# Side-Chain Replacements in an Antibody Fv against a DUF2218 Domain-Containing Protein

## The target, its site and the starting antibody

The target is a DUF2218 domain-containing protein from Donghicola, and the sequence shown may be one domain of it. The binder is an antibody Fv, a heavy and a light variable domain, whose residues carry the prefixes H: and L:. Residues without a prefix belong to the target. Numbering runs sequentially along each chain shown.

Target sequence: MKTFTIFRTDNASRYLQQLCKHFQHKTEVVFTATEGRCVFDVATAQMIAGDDLLKVTIEAEDAAGLERGQNVIWKHLERFAFRESLPAPDWQIV

Starting design: VH: QVQLQQSGAELVRPGTSVKVSCKASGYTFTSYLMEWIKQRPGQGLEWIGVIITGYNIPNYNEKFRVKATLTADKSSSTAYMQLSSLTSDDSAVYFCARFPFNYWGQGTLVTVSA VL: DIVMTQAAPSVPVTPGESVSISCRSSKSLDDEFFPIRLFWFLQRPGQSPQVLIYRLSERASGVPDRFSGSGSGTAFTLRISRVEAEDVGVYYCMQHLTTLRTFGSGTRLEIK

Here is the predicted structure of the unmutated complex.
Amino acid sequence: MKTFTIFRTDNASRYLQQLCKHFQHKTEVVFTATEGRCVFDVATAQMIAGDDLLKVTIEAEDAAGLERGQNVIWKHLERFAFRESLPAPDWQIV
Amino acid sequence: QVQLQQSGAELVRPGTSVKVSCKASGYTFTSYLMEWIKQRPGQGLEWIGVIITGYNIPNYNEKFRVKATLTADKSSSTAYMQLSSLTSDDSAVYFCARFPFNYWGQGTLVTVSA
Amino acid sequence: DIVMTQAAPSVPVTPGESVSISCRSSKSLDDEFFPIRLFWFLQRPGQSPQVLIYRLSERASGVPDRFSGSGSGTAFTLRISRVEAEDVGVYYCMQHLTTLRTFGSGTRLEIK
């Protein structure tokens, strides 16, 4: 099962790298300045940073895993993006 | 059906190397981590390491960092573990498992004998 | 490394009774955002291990509700209600707080 969301921000690459650097102590992570993949217990997060957007895709085996993966990403991003008021994500089915 | 099929038992001499395979089927190989676990006869489980299959990037238990080499071949959906400089302490059953450990291979017995 | 200790190497049980298996970690497994990454496995004689419990208390598919996991910090328990003959084997805990996984030494459940 997959869902995605897009965050509109000029800081997409910075947030992607902050997220990946934070999670690399907790789980398996691979990333560059523009792409990232974090493998959580219940879900996998893939991130792509453009100039003005951060696309996040969550893949899980069930709806509970999707929700947990979505919440883990949003709670950390919300904290890292404290200087701008990103709207809460609207996750779309892939 | 998710399945992990490991290569057959190995009888090898000390000082040589062995390569154990774990062929995955029934799922997208590159979407999941592959774990390797050692179990000596009558003993417990030891984690050897994990590989990020899509990127061929391993992370090892320090105890096994020199002993084991983990690789993945996405074209064949197969993970490999090579054990080098074999000693009798390497005689064990070796398992592959897909994170989060809900699917395990059947195990591969490696016997190191003079 | 985080050391996982299962103090009891074996636990005898009579079928139909309840039993608890203990596991302790050398470091707290609590995390602000992640579920406690404490797993329980059963290995029956001659078989591969199977996961029973994910993330402290979540039963894997097909695992009966008579298996339950609990705990916090450094102390964890697997409880088995109404033990059946098929429950014999070795039970392992495992932690995954960081990228390193560490198994406990195992606790053998034996029928009296």

The effects and structures described here are plausible outputs of a computational model, and none has been verified by experiment.

The site combines helix, strand and loop. Helical residues include His22, Phe23, Arg68, Val72, Lys75 and His76; strands supply Val30, Arg37 and Val39; loops supply Lys26, Thr27, Glu28, Phe40, Asp41, Val42 and Glu61. Greasy patches therefore lie among charges of both signs.

In the starting model, the heavy chain sets H:Leu33, H:Val50 and H:Ile52 against Glu28, and H:Arg98 forms a salt bridge with Glu61. The light chain places L:Phe34 among Phe23, Lys26, Phe40 and Val72, while L:Arg101 pairs with Glu28 and L:Glu58 with Arg68.

## L:arginine 37 to glycine and L:threonine 99 to glycine

The first mutant carries two light-chain replacements. L:Arg37, in the first CDR, hydrogen-bonds to the backbone of Lys26; L:Thr99, in the third, rests on Thr27 and Glu28. The mutant is predicted to diminish binding, so the starting design remains the best design so far. The model settles on no reliable placement for either glycine. Glycine has no side chain with which to restore these contacts, a likely reason for the loss, though the two effects cannot be separated.

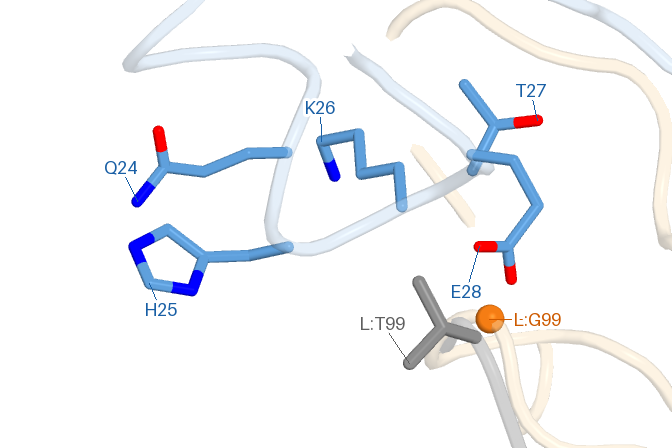
L:threonine 99 to glycine near target residues Lys26, Thr27 and Glu28, with the old side chain in gray, the new one in orange and the target's residues in blue. Each close-up shows one of several predicted models, with close polar atoms joined by dashes; a bond that most other predictions lack is treated as absent in the text.

## H:leucine 33 to methionine and L:threonine 99 to asparagine

H:Leu33, in the first heavy-chain CDR, lies against Glu28 and Val39. It is replaced together with L:Thr99, which still contacts Thr27 and Glu28. This mutant is less likely to bind, by the model, and is not carried forward. Neither new side chain has a dependable modelled position. Asparagine is polar and lacks threonine's methyl group, which may suit this contact less well, but the share of each replacement is unknown.

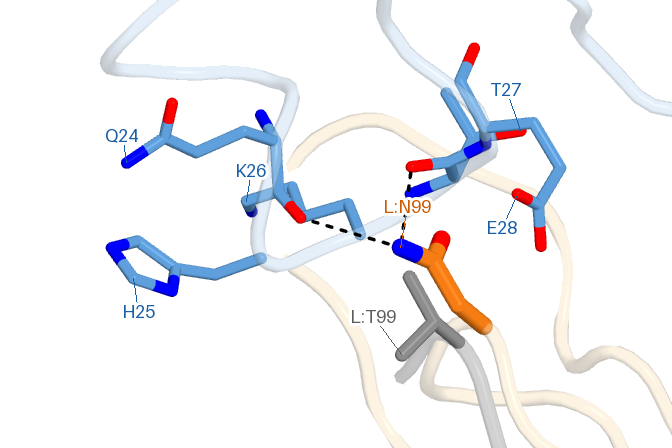
L:threonine 99 to asparagine, shown with target residues Lys26, Thr27 and Glu28.

## L:leucine 97 to histidine

L:Leu97 sits in the third light-chain CDR and makes only marginal contact with Lys26. Its replacement by histidine is predicted to be beneficial, and the mutant becomes the best design so far. Yet the histidine touches Lys26 as lightly as leucine did, and L:Thr99 loses its contact with Glu28. The contacts do not explain the gain.

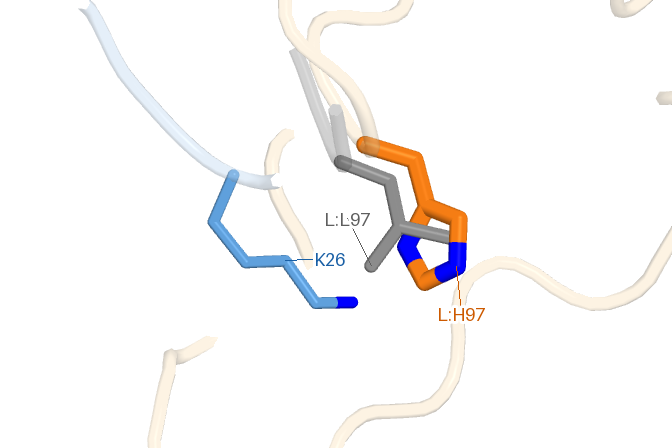
L:leucine 97 to histidine, shown with target residue Lys26.

## H:leucine 33 to phenylalanine and L:threonine 99 to glutamine

Here H:Leu33 again starts against Glu28 and Val39, while L:Thr99 now rests on Thr27 alone. The double mutant is expected to reduce affinity greatly, and the best design so far stands. The model gives no trustworthy position for either new residue. Both are larger than the residues they replace, so crowding is a possible cause, but the pair cannot be untangled.

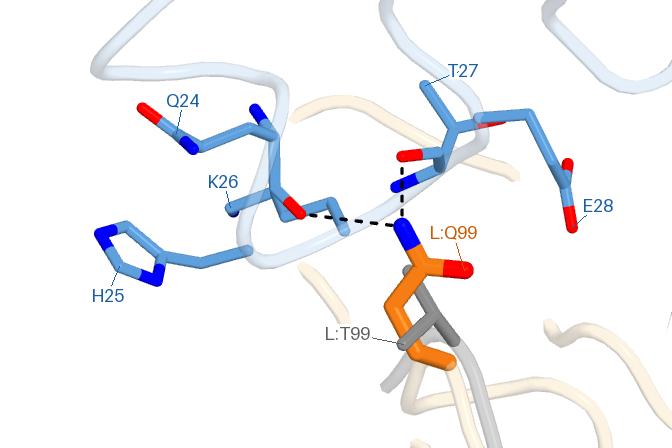
L:threonine 99 to glutamine, shown with target residues Lys26, Thr27 and Glu28.

## L:threonine 99 to arginine and L:arginine 101 to alanine

Both replacements fall in the third light-chain CDR. L:Thr99 contacts Thr27, and L:Arg101 holds a salt bridge with Glu28. The mutant is expected to hurt binding badly and is set aside. Neither new side chain is placed with confidence. Alanine has no charge to offer Glu28, and the arginine introduced two positions away evidently does not make up for it in the model.

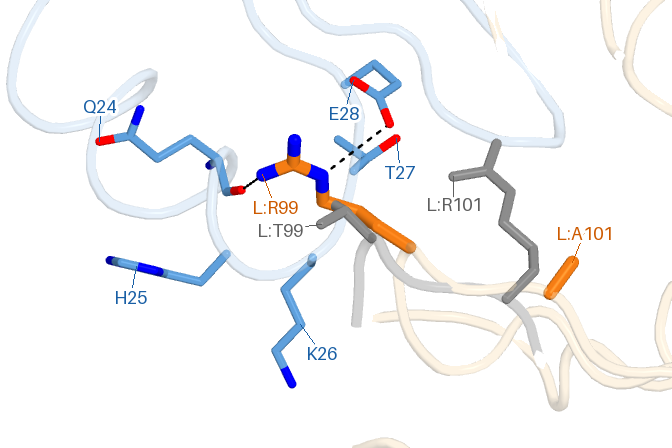
L:threonine 99 to arginine and L:arginine 101 to alanine, shown with target residues Thr27 and Glu28.

## H:phenylalanine 99 to lysine and L:proline 35 to glutamate

H:Phe99, in the third heavy-chain CDR, lies against Asp41; L:Pro35, in the first light-chain CDR, only grazes Arg68. Replacing both is predicted to boost binding, and this mutant becomes the best design so far. H:Lys99 hydrogen-bonds to Thr27 and to the backbone of Val39 and forms a salt bridge with Glu28, while L:Glu35 forms one with Arg68. L:Arg37 also gains a salt bridge with Asp41, as L:Arg55 gives one up and moves onto Arg68. Each new charge meets its opposite, which plausibly helps, though the two contributions are not yet separated.

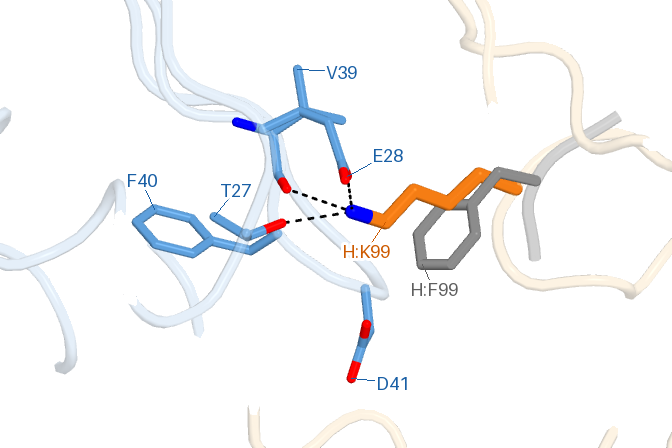
H:phenylalanine 99 to lysine, shown with target residues Thr27, Glu28, Val39 and Asp41.

## H:arginine 98 to asparagine

H:Arg98, beside the new lysine, forms a salt bridge with Glu61. Its single replacement by asparagine is predicted to be strongly deleterious, leaving the best design so far in place. The asparagine keeps no lasting contact with the target. H:Tyr55 gains packing on Arg37, but H:Ile52 loses Val30 and L:Arg55 loses Arg68. An uncharged side chain cannot replace the salt bridge to Glu61, the likeliest reason for the fall.

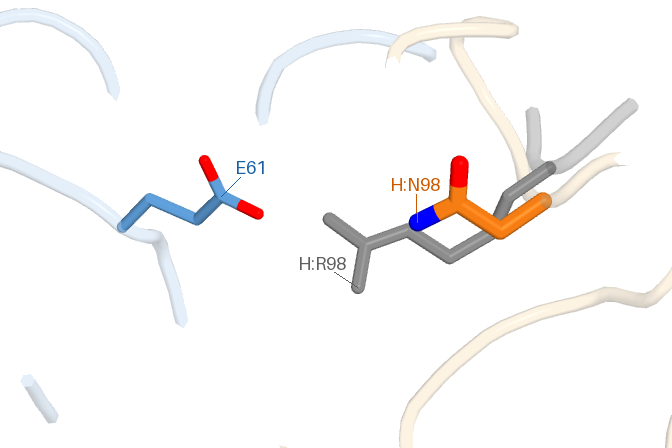
H:arginine 98 to asparagine, shown with target residue Glu61.

## H:proline 100 to histidine and L:arginine 37 to lysine

H:Pro100 packs against Asp41. L:Arg37 bonds to the backbone of Lys26 and forms a salt bridge with Asp41. With both replaced, the mutant is much less likely to bind, by the model, and is not kept. Neither new residue finds a firm modelled position. Lysine preserves the positive charge of L:Arg37, so charge alone may not be enough there, but the histidine could equally account for the loss.

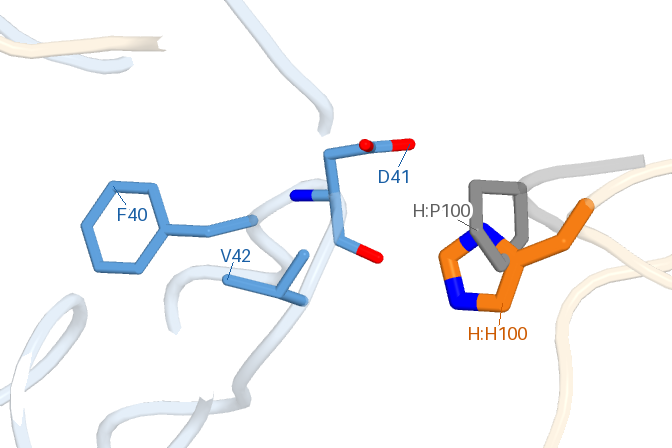
H:proline 100 to histidine, shown with target residues Phe40, Asp41 and Val42.

## L:phenylalanine 34 to leucine and L:glutamate 58 to phenylalanine

L:Phe34, in the first light-chain CDR, packs on Phe23 and Phe40; L:Glu58, in the second, forms a salt bridge with Arg68. The pair of replacements is expected to enhance affinity, giving a new best design so far. L:Leu34 now packs on Val72, and L:Phe58 lies against Arg68, as does L:Glu35. Elsewhere, H:Thr30 loses a backbone hydrogen bond to Arg37 and L:Arg55 its packing on Arg68. Because L:Glu35 still supplies a negative charge to Arg68, an aromatic ring may be tolerable at position 58; which replacement brings the gain is unresolved.

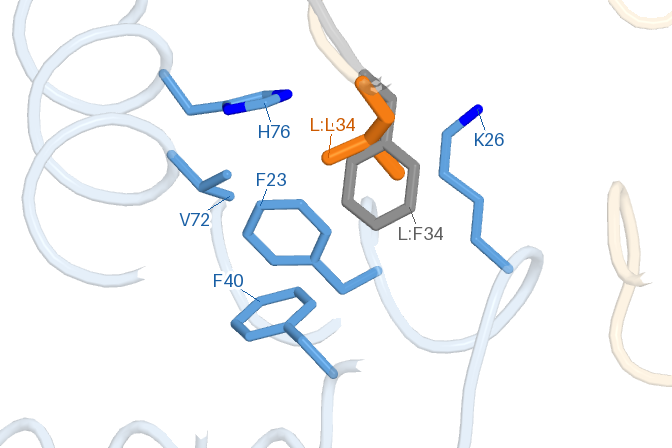
L:phenylalanine 34 to leucine, shown with target residues Phe23, Phe40 and Val72.

## H:tyrosine 32 to lysine and H:lysine 99 to asparagine

H:Tyr32, in the first heavy-chain CDR, packs on and hydrogen-bonds to Glu61. H:Lys99 reaches Thr27, Glu28 and Val39. This mutant is predicted to diminish binding, and the best design so far is retained. H:Lys32 forms a salt bridge with Glu61, and H:Asn59 gains a hydrogen bond to Glu28, but H:Asn99 only skims Val39 and Phe40. The likely cost is the lost lysine charge opposite Glu28, although the change at position 32 may also matter.

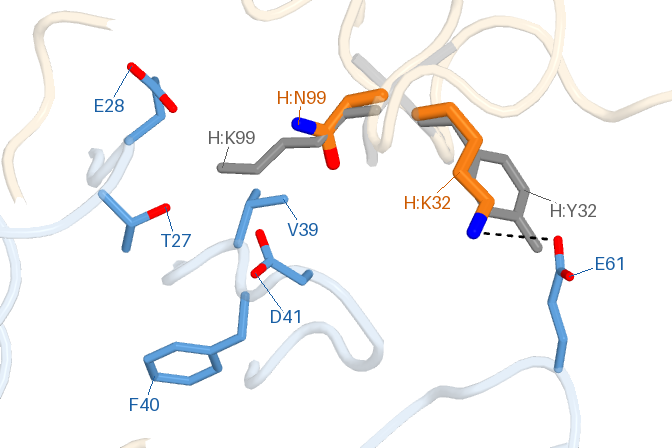
H:tyrosine 32 to lysine and H:lysine 99 to asparagine, shown with target residues Glu28, Val39 and Glu61.

## H:lysine 99 to phenylalanine

This single replacement restores the starting residue at position 99, in place of the lysine that bonds to Thr27, Glu28 and the backbone of Val39. It is expected to reduce affinity greatly, and the lysine stays. The phenylalanine packs on Val39, Phe40 and Asp41, so contact persists, but the ring cannot form a salt bridge with Glu28. That lost charge pairing probably outweighs the packing.

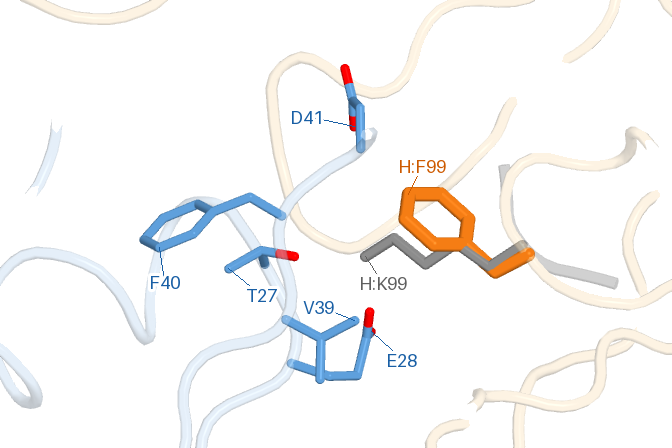
H:lysine 99 to phenylalanine, shown with target residues Thr27, Glu28, Val39 and Phe40.

## L:phenylalanine 33 to valine

L:Phe33, in the first light-chain CDR, packs on Lys75, His76 and Arg79. Valine in its place is predicted to be beneficial, and the mutant becomes the best design so far. The smaller side chain packs on His22 and Phe23 instead. Nearby, the backbone of L:Glu32 gains a hydrogen bond to Lys75, while L:Leu34 loses Val72; on the heavy chain, H:Asn102 takes over hydrogen bonding to Glu61 from H:Tyr32. Exchanging a largely basic surrounding for contact with Phe23 may suit a greasy residue better.

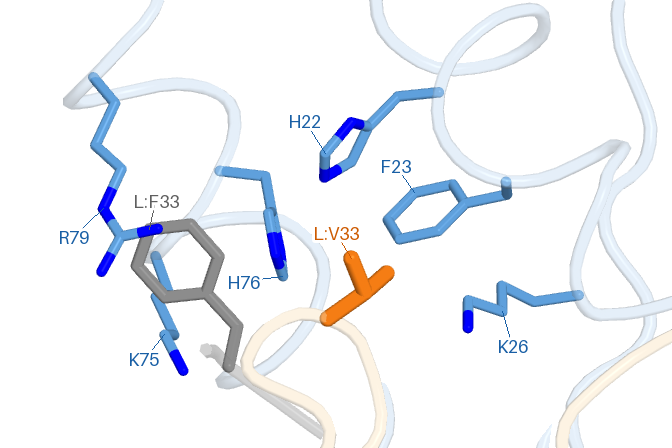
L:phenylalanine 33 to valine, shown with target residues His22, Phe23, Lys75, His76 and Arg79.

## H:tyrosine 55 to valine and L:phenylalanine 39 to methionine

H:Tyr55, in the second heavy-chain CDR, packs on Val30, whereas L:Phe39 scarcely meets Asp41. The double mutant is expected to hurt binding severely, so neither replacement is adopted. H:Val55 keeps only a faint contact with Val30, and L:Met39 has no lasting one. The smaller valine probably fills less space against Val30, but the light-chain change may contribute.

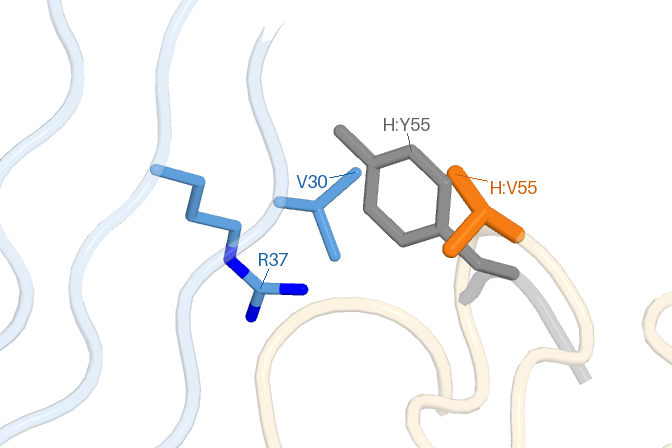
H:tyrosine 55 to valine, shown with target residues Val30 and Arg37.

## H:lysine 99 to phenylalanine and L:glutamate 35 to aspartate

H:Lys99 still bonds to Thr27, Glu28 and Val39, and L:Glu35 forms its salt bridge with Arg68. Changing both is predicted to be strongly deleterious, and the best design so far does not change. H:Phe99 again packs on Val39, Phe40 and Asp41, without the polar bonds. L:Asp35 keeps the salt bridge to Arg68. The loss therefore fits the earlier single replacement at position 99, while the effect of aspartate remains unclear.

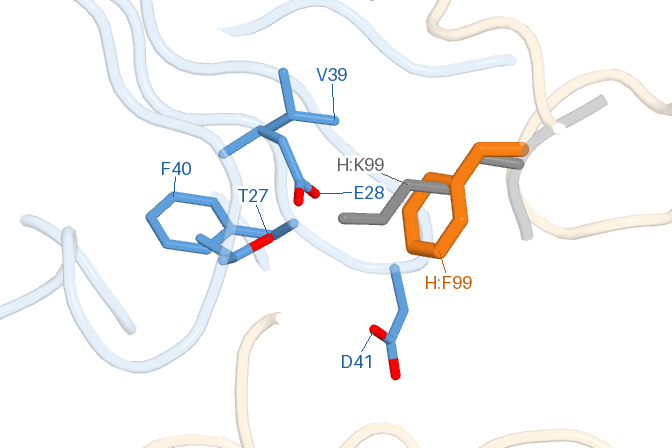
H:lysine 99 to phenylalanine, shown with target residues Thr27, Glu28, Val39 and Phe40.

## L:arginine 101 to histidine

L:Arg101 pairs with Glu28. Its replacement by histidine, made alone, is much less likely to bind, by the model, and is rejected. The histidine has no well-defined modelled placement. Histidine is smaller and usually carries little charge at neutral pH, so it is probably a poor substitute for arginine opposite glutamate.

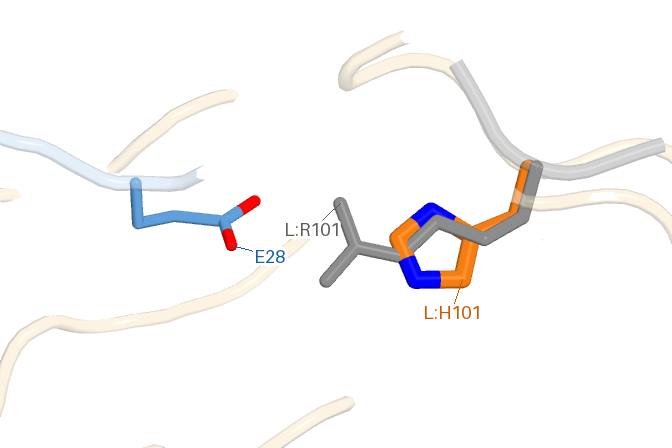
L:arginine 101 to histidine, shown with target residue Glu28.

## The final design

The overall best is the mutant completed by L:phenylalanine 33 to valine. It also carries H:Lys99, L:Leu34, L:Glu35, L:Phe58 and L:His97, and is predicted to bind far better than the starting design.

Final design: VH: QVQLQQSGAELVRPGTSVKVSCKASGYTFTSYLMEWIKQRPGQGLEWIGVIITGYNIPNYNEKFRVKATLTADKSSSTAYMQLSSLTSDDSAVYFCARKPFNYWGQGTLVTVSA VL: DIVMTQAAPSVPVTPGESVSISCRSSKSLDDEVLEIRLFWFLQRPGQSPQVLIYRLSFRASGVPDRFSGSGSGTAFTLRISRVEAEDVGVYYCMQHHTTLRTFGSGTRLEIK

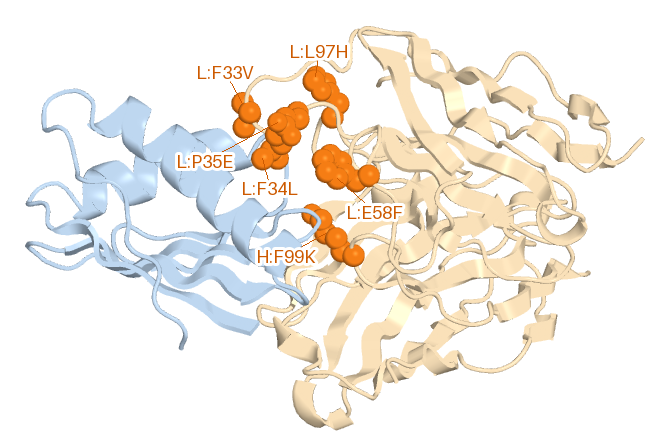
The whole final complex, with the target in pale blue, the binder in pale orange and the side chains that differ from the start as orange spheres.

## What this target wants from a binder

The predictions favor positive charge around the target's acidic loop residues. Glu28 draws both H:Lys99 and L:Arg101, and Glu61 draws H:Arg98. Single replacements support all three: phenylalanine at H:99, asparagine at H:98 and histidine at L:101 each bring a large predicted loss. L:Arg37, which reaches Asp41 and the Lys26 backbone, also appears worth keeping, but its glycine and lysine variants were tested only alongside other changes.

Toward basic Arg68, the predictions favor an acidic residue at L:35. Glutamate arrives in a successful pair, and aspartate keeps the salt bridge, so their relative merit is open. Phenylalanine at L:58 is acceptable in that setting, with its own contribution unknown.

Near Phe23, modest aliphatic side chains do well: valine at L:33 is supported on its own, leucine at L:34 only as part of a pair. H:Leu33 against Glu28 and Val39, and H:Tyr55 against Val30, are best left alone, with the caution that their variants always had company. The same caution covers L:Thr99, where glycine, asparagine, glutamine and arginine all accompany predicted losses. Histidine at L:97 helps for reasons the contacts do not reveal.

What the predictions advise against is removing a charge that faces an opposite charge, or trading it for packing alone.